Shaping a minibinder against a DUF1657 protein

A tyrosine stands out from a helix of the target, a DUF1657 domain-containing protein from Bacillota. Its ring offers a binder a broad surface to lean on, and its hydroxyl can form hydrogen bonds. The starting design is a 94-residue minibinder. All structures and outcomes here are computed, with each change judged from a predicted interface and nothing measured.

Target sequence: MTVASQIKQTHAMLQGVEATISTYANHHPDKITRELMLECREKISSTIQELSTRIKEIENEEGQYKGF

Starting design: MDPFEAFARVAERLARGDLSPDPDEVAAAARELPEPDLRAIGESIAAALRVHQHIRRDDDDGSEEARIVAAQLRQQLSQLATSLYRTYRELERQ

Co-folded model of the target and the binder:
């Protein structure tokens, strides 16, 4: 399995983690718990965005030839 | 201190389902990884671990929802740690 394939797999796993945390946090009655979970969720969301960009860059480089 | 040895030790524990490591220790080890993608993923693992440990501590009353979410996060963390460890080992070989 290539590094690119592993990054794509991790990207999907993180999306699942974000969804799990969001669902629980949105229904939690305790304010301190919600703030903790949403803070952690935002960190994970930032990583998901970084990986999305990186995946596009990798696919673009592999799929394109400029011929210059 | 070799950044790979610090992270590998923690990642192996997480991968086999040992979620007792300190999330701050996990984040610190992740910050020392050589690749930005690996650092970001490792810090996200630490964040998810913090949520899991908080849920487990908050579950003193035995909430069924908390148990289900904790079990799901445990499996997700094991998979993430395994994936990141494999990616780093692959990069190290090159």
């Amino acid at each position: 399995m290539t590094v690119a394939s592993q990054i794509k797999q991790t990207h999907a796993m993180l999306q699942g983690v974000e969804a799990t945390i969001s669902t629980y946090a949105n229904h939690h009655p305790d304010k301190i718990t919600r703030e903790l979970m949403l803070e952690c969720r935002e960190k994970i969301s930032s990583t998901i965005q970084e990986l999305s960009t990186r995946i596009k860059e990798i696919e673009n480089e592999e799929g394109q030839y400029k011929g210059f | 201190m070799d950044p790979f040895e610090a992270f590998a030790r923690v990642a192996e524990r997480l991968a086999r389902g040992d979620l007792s490591p300190d999330p701050d220790e996990v984040a610190a080890a992740a910050r020392e990884l050589p690749e930005p993608d690996l650092r970001a993923i490792g810090e996200s693992i630490a964040a998810a671990l913090r949520v899991h440990q908080h849920i487990r501590r908050d579950d003193d009353d035995g909430s069924e929802e908390a148990r289900i979410v904790a079990a799901q996060l445990r499996q997700q963390l094991s998979q993430l740690a395994t994936s990141l460890y494999r990616t780093y080992r692959e990069l190290e070989r090159q």

The binder meets the target with its third and fourth helices. Helix 3 runs from a salt bridge with the target's R54, past T47 and C40, to that tyrosine, Y24. Helix 4 returns along the target's T20, M13 and Q6.

Trial 1 makes the changes A66V and L91I, and predicted target engagement is comparable to that of the start. Both lie on helix 4. Valine at 66 only grazes the target's Y24, where alanine rested against it, while isoleucine at 91 meets the target's V3 as leucine did. Neither branched side chain finds a new partner, and the starting design is kept.

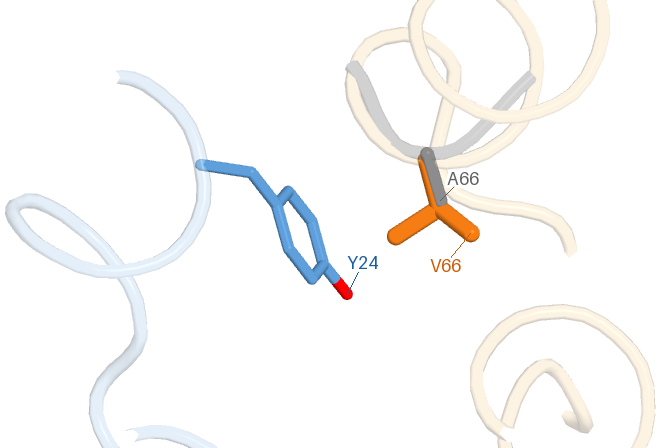
A66V beside the target's Y24, with the old side chain gray, the new one orange and the target residue blue. In every panel, a dashed line is a polar contact in that particular model; the text follows the consensus of the predictions, so the two can differ.

Trial 2 introduces A47H and I55V on helix 3, and this variant is predicted to bind tighter. Histidine covers the same target residues as alanine did, C40, K43 and I44. The shorter valine gives up the target's M37 but keeps Y24. Nearby, the binder's D58 and E65 gain hydrogen bonds to the target's Y24 and H27, which may outweigh losses such as the salt bridge to its K43. Neither change can be credited alone, and both pass into the best design so far.

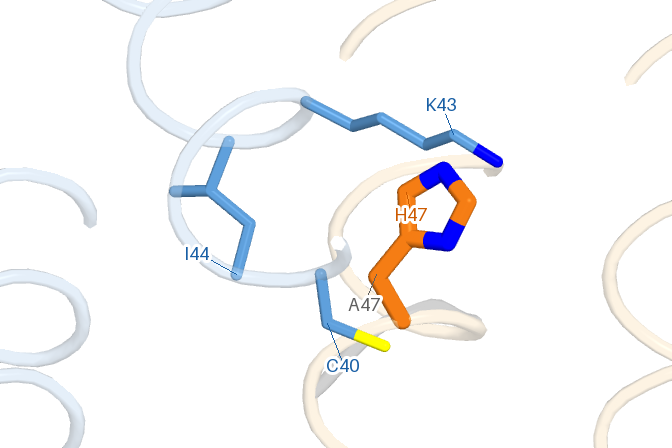
A47H with the target's C40, K43 and I44.

In silico, trial 3's V51L, S83Q and R86K should lower affinity. Leucine at 51 adds the target's L36 to its contacts, glutamine at 83 moves a hydrogen bond from the target's T10 to Q6, and position 86 stays marginal. However, the binder's H47, R50 and V55 lose their respective contacts with the target's I44, C40 and Y24, as though the longer leucine were nudging helix 3 aside. The changes are dropped.

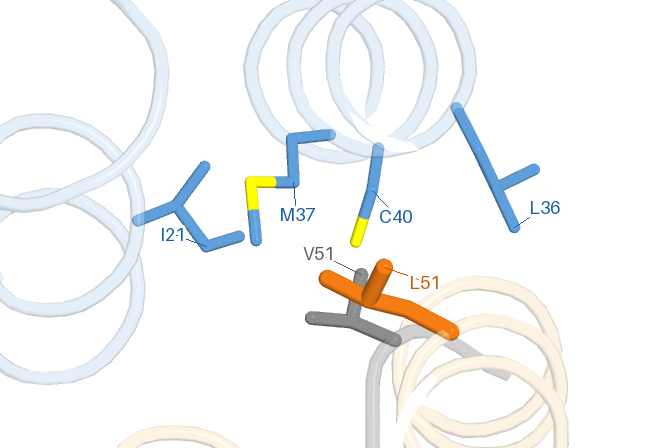
V51L among the target's I21, L36, M37 and C40.

For trial 4's V51L, A66G and S83Q variant, modelled affinity declines. Glycine at 66 has no side chain to offer the target's Y24, and glutamine at 83 lacks serine's hydrogen bond to the target's T10. The same helix 3 contacts vanish as in trial 3, again suggesting crowding at 51.

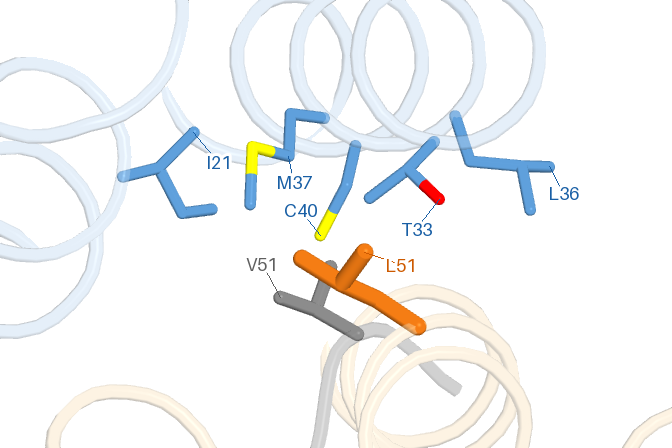
V51L with the target's I21, T33, L36, M37 and C40.

The short version for trial 5, Q72R with S83Q: likely no change in predicted binding. Arginine at 72 lies against the target's T20, which glutamine only brushed. Glutamine at 83 trades the hydrogen bond to the target's T10 for wider packing across Q6, Q9, T10 and M13. The extra contact brings no clear benefit, so neither change is kept.

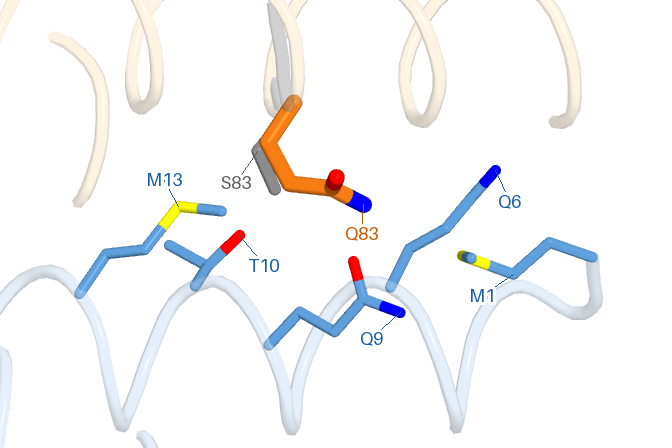
S83Q near the target's Q6, Q9, T10 and M13.

Trial 6 pairs A66G with S83Q, and computed engagement is greatly reduced relative to the best design so far. The binder's Q83 bonds to the backbone of the target's Q6, but the target's Y24 loses both the methyl group at 66 and its bond with the binder's D58. Since S83Q is tolerated in trial 5, suspicion falls on glycine, which also tends to destabilize helices. The contacts do not explain why trial 4, which includes both changes, suffers less.

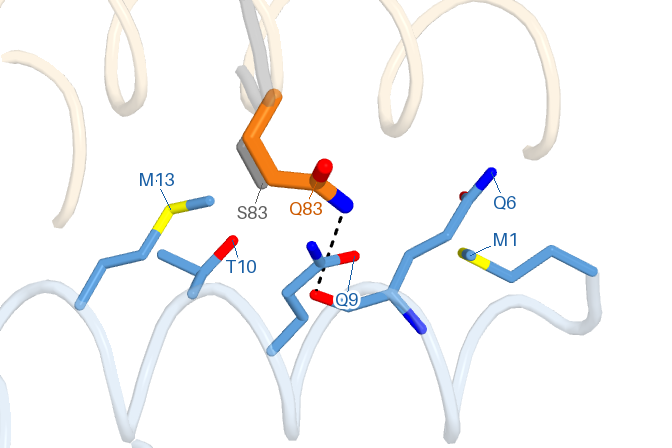
S83Q with the target's M1, Q6, Q9, T10 and M13.

Trial 7 combines A40G, A48P and R50H, and the variant is predicted to bind far more weakly. Position 40 loses its backbone hydrogen bond to the target's T47, and histidine at 50 keeps the target's L36 but misses C40. Proline at 48 settles against the target's V17 and I44, yet it lacks the amide hydrogen that a helix needs. A distorted helix 3 is a plausible cause.

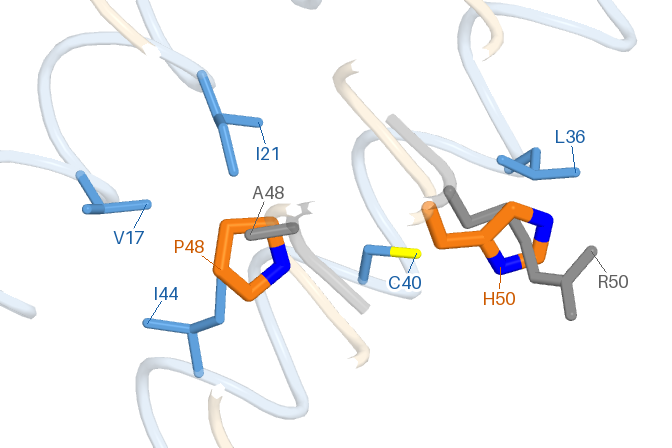
A48P and R50H facing the target's V17, I21, L36, C40 and I44.

By computation, trial 8's E65Q, Q72L and R86H should not appreciably alter affinity. Glutamine at 65 stays on the target's Y24 but lets go of H27, leucine at 72 gains packing against the target's T20, and position 86 remains peripheral. Either the bond to H27 matters little or the new packing offsets its loss. The best design so far stands.

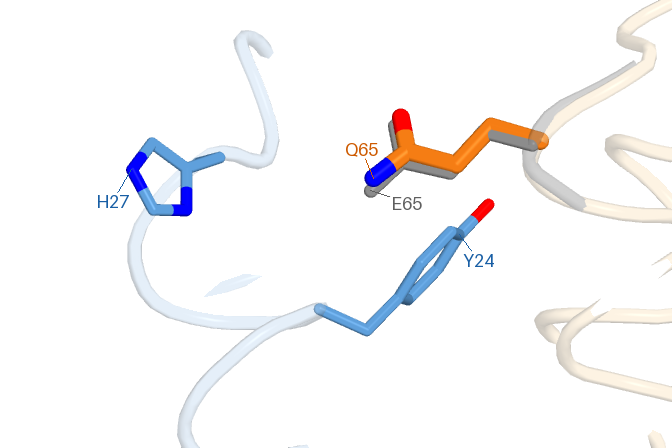
E65Q beside the target's Y24 and H27.

With I41V, D58E and Q76E in trial 9, predicted affinity declines. Valine at 41 retains the target's T10 and L51. The longer glutamate at 58 exchanges a bond to the target's Y24 for one to T33 and approaches the target's D30, where like charges may repel. Glutamate at 76 loses the bond to the backbone of the target's G16, probably because a carboxylate cannot donate a hydrogen bond as glutamine's amide does.

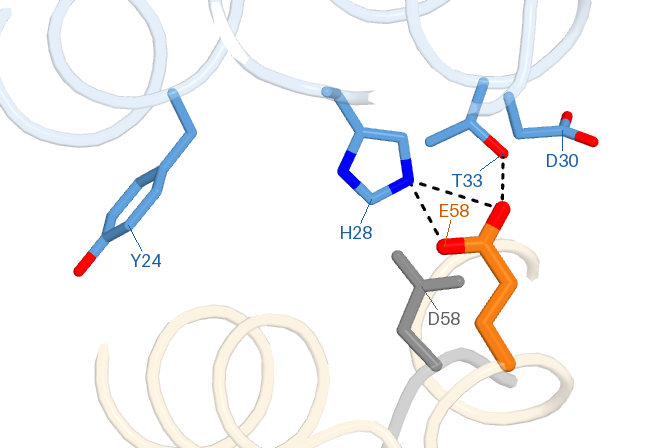
D58E among the target's Y24, H28, D30 and T33.

For trial 10's A40Y, H47D and L80V, the forecast is little change in binding. Tyrosine at 40 preserves the backbone bond to the target's T47 and extends to E50. Aspartate at 47 touches the same target residues as histidine, and valine at 80 still reaches the target's M13 and L14. These positions appear to allow some variety, though none of the changes is carried forward.

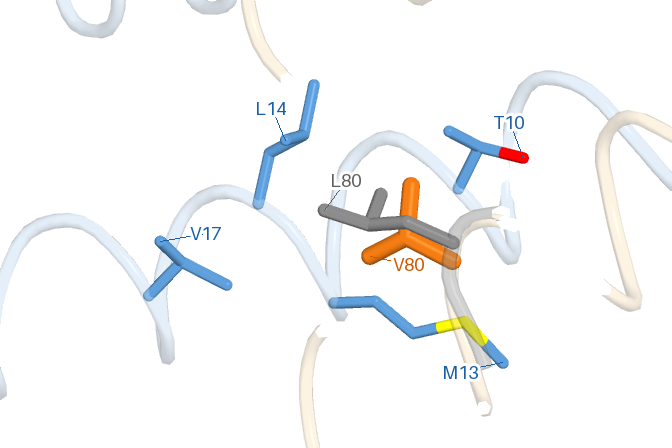
L80V with the target's T10, M13, L14 and V17.

Trial 11 brings I41V, S44I and E65L, and modelled engagement is sharply reduced. Valine at 41 this time loses the target's L51, and leucine at 65 cannot hydrogen-bond to the target's H27. Isoleucine at 44 replaces serine's bond to the target's T47 with nonpolar contact that extends to the target's L14 and I44. The binder's A40 also loses its bond to T47, suggesting that bulk at 44 props the helices apart.

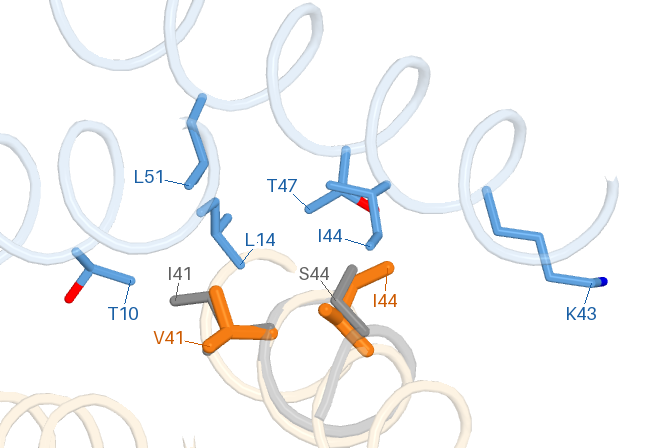
S44I and I41V near the target's T10, L14, I44, T47 and L51.

Trial 12 sets V55L and Q76I against the best design so far, and the variant is expected to bind much more weakly. Leucine at 55 meets the target's M37 instead of Y24. Isoleucine at 76 keeps the target's V17 but forfeits the hydrogen bonds to G16 and T20. A nonpolar side chain probably leaves those polar groups poorly satisfied, though either change could drive the loss.

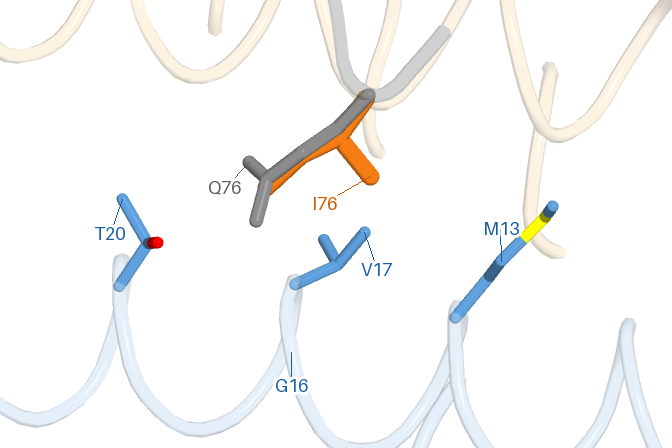
Q76I facing the target's M13, G16, V17 and T20.

In silico, trial 13's A66D, L73F and Q79E should lower affinity. Phenylalanine at 73 spreads from the target's T20 to I21 and Y24, and position 79 stays on the target's M13. Aspartate at 66 leaves Y24, however, and the binder's D58 and E65 lose their hold on it too. Either the new charge or the new ring may upset the arrangement around the tyrosine.

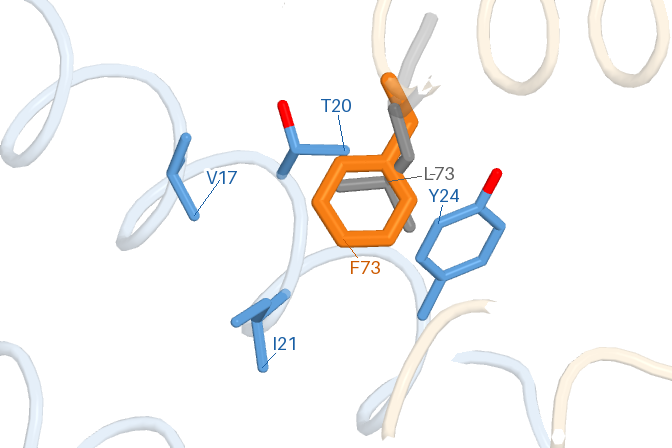
L73F with the target's V17, T20, I21 and Y24.

For the I41L and L80A variant in trial 14, computed affinity falls. Alanine at 80 keeps the target's M13 but no longer reaches L14. Leucine at 41 picks up that residue, while the binder's A40 loses its backbone bond to the target's T47. Covering a hydrophobic patch from the other helix does not seem to replace the original fit.

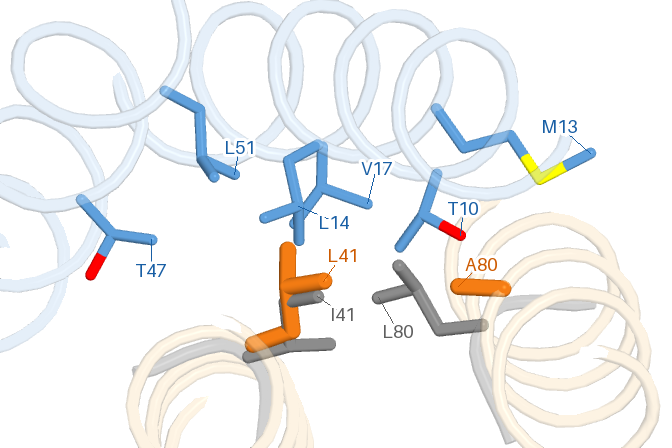
I41L and L80A around the target's T10, M13, L14 and L51.

In brief, trial 15's I41A and S44I give much worse predicted binding. Alanine at 41 loses the target's L51 and scarcely reaches T10. Isoleucine at 44 repeats its behaviour in trial 11, and the target's T47 again loses its bonds to binder positions 40 and 44. Together these trials suggest that bulk suits 41 better than 44.

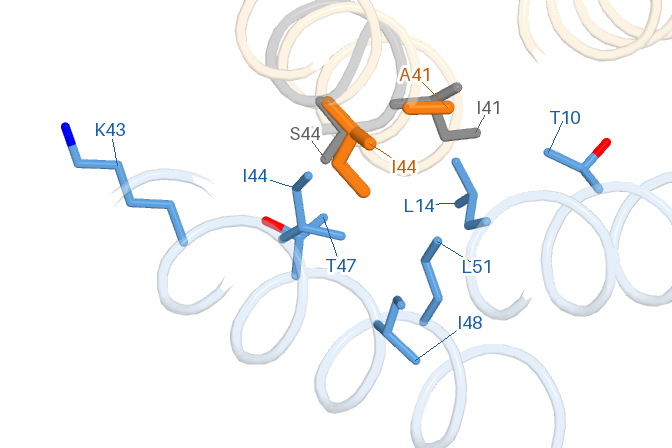
S44I and I41A with the target's T10, L14, I44, T47 and L51.

Trial 16 makes S44A, R74A and T87L, and predicted engagement improves on the best design so far. Alanine at 44 rests on the target's T47 without serine's hydrogen bond, so small size may matter more there than the hydroxyl. Position 74 has no lasting target contact before or after. Leucine at 87 fits against the target's Q6 and I7, where threonine only skimmed Q6 and T10. The binder's Q72 and R86 also engage the target's T20 and Q6. Closer packing along helix 4 may explain the gain, and all three changes are carried forward.

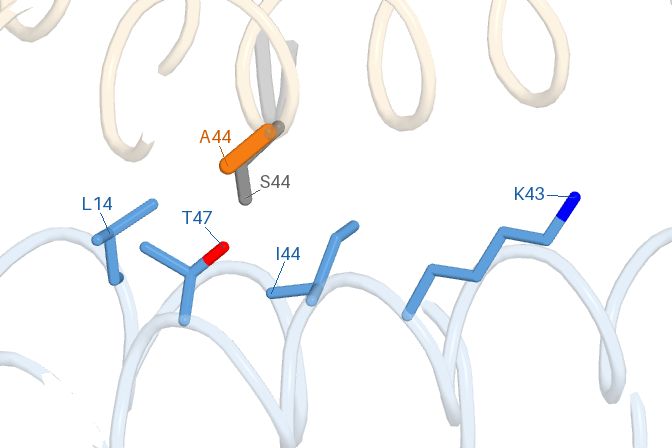
S44A beside the target's L14, K43, I44 and T47.

Trial 17 tries V55L and L87F, and the variant is modelled to bind far more weakly. Phenylalanine at 87 meets the target's Q6 and I7, just as leucine did. Leucine at 55 keeps only a glancing contact with the target's Y24, and helix 3 loses packing against the target's I44 and R54, along with the backbone bond to T47. The echo of trial 12 implicates V55L without isolating it.

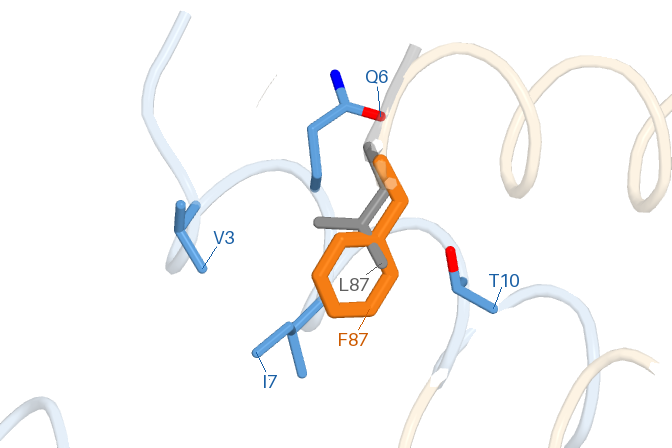
L87F near the target's V3, Q6, I7 and T10.

By computation, trial 18's V51L, I68V and S83Q should lower affinity substantially. Position 68 stays clear of the target, and glutamine at 83 retains bonds to the target's Q6 and T10 while reaching Q9. Leucine at 51 again adds the target's L36, as the binder's A40, H47 and R50 lose contacts with the target's T47, I44 and C40. Crowding would fit every trial containing V51L.

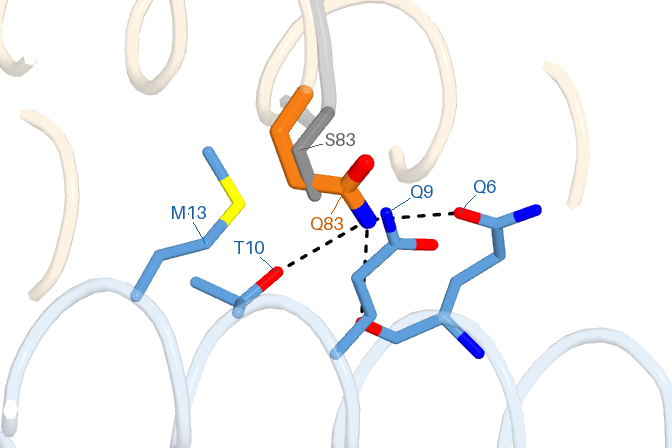
S83Q among the target's Q6, Q9, T10 and M13.

The best design overall comes from trial 16 and carries S44A, A47H, I55V, R74A and T87L. It is predicted to bind far better than the start, and its interface is modelled with confidence.

Final design: MDPFEAFARVAERLARGDLSPDPDEVAAAARELPEPDLRAIGEAIAHALRVHQHVRRDDDDGSEEARIVAAQLAQQLSQLATSLYRLYRELERQ

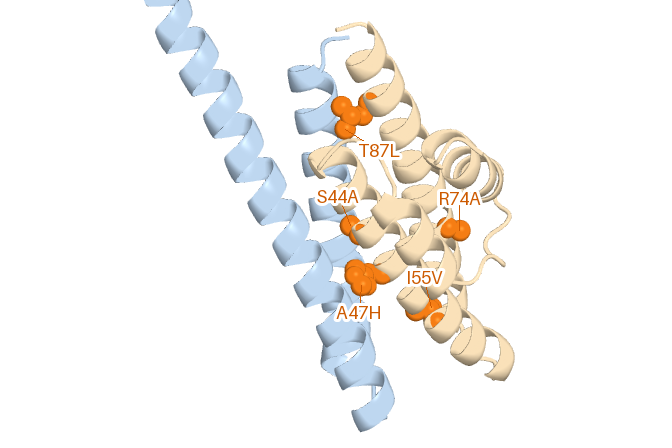
The final complex, with the target pale blue, the binder pale orange and the side chains that differ from the start as orange spheres.

On helix 3, the predictions favor side chains sized to let the helix lie close. Binder position 44 is best kept small, apparently preserving the backbone bond from A40 to the target's T47. Isoleucine at 41 covers the target's T10 and L51, valine at 51 fits among its I21, M37 and C40, and aspartate at 37 pairs with its R54. Position 47 accepts histidine but seems tolerant. Around the target's Y24, the favored binder residues are the compact V55, A66 and V69, with D58 and E65 supplying hydrogen bonds to the tyrosine and nearby histidines.

On helix 4, they favor glutamine at 76 for bonding to the target's G16 and T20, serine at 83 for its Q6 and T10, and leucines at 80 and 87 for its M13, L14 and I7. They argue against glycine or proline in the contact helices, leucine at 51 or 55, isoleucine at 44, alanine at 41 or 80, and an acid reaching toward the target's D30. These preferences are inferred from grouped changes, but they share a theme: a new contact seldom pays if it unseats its neighbours.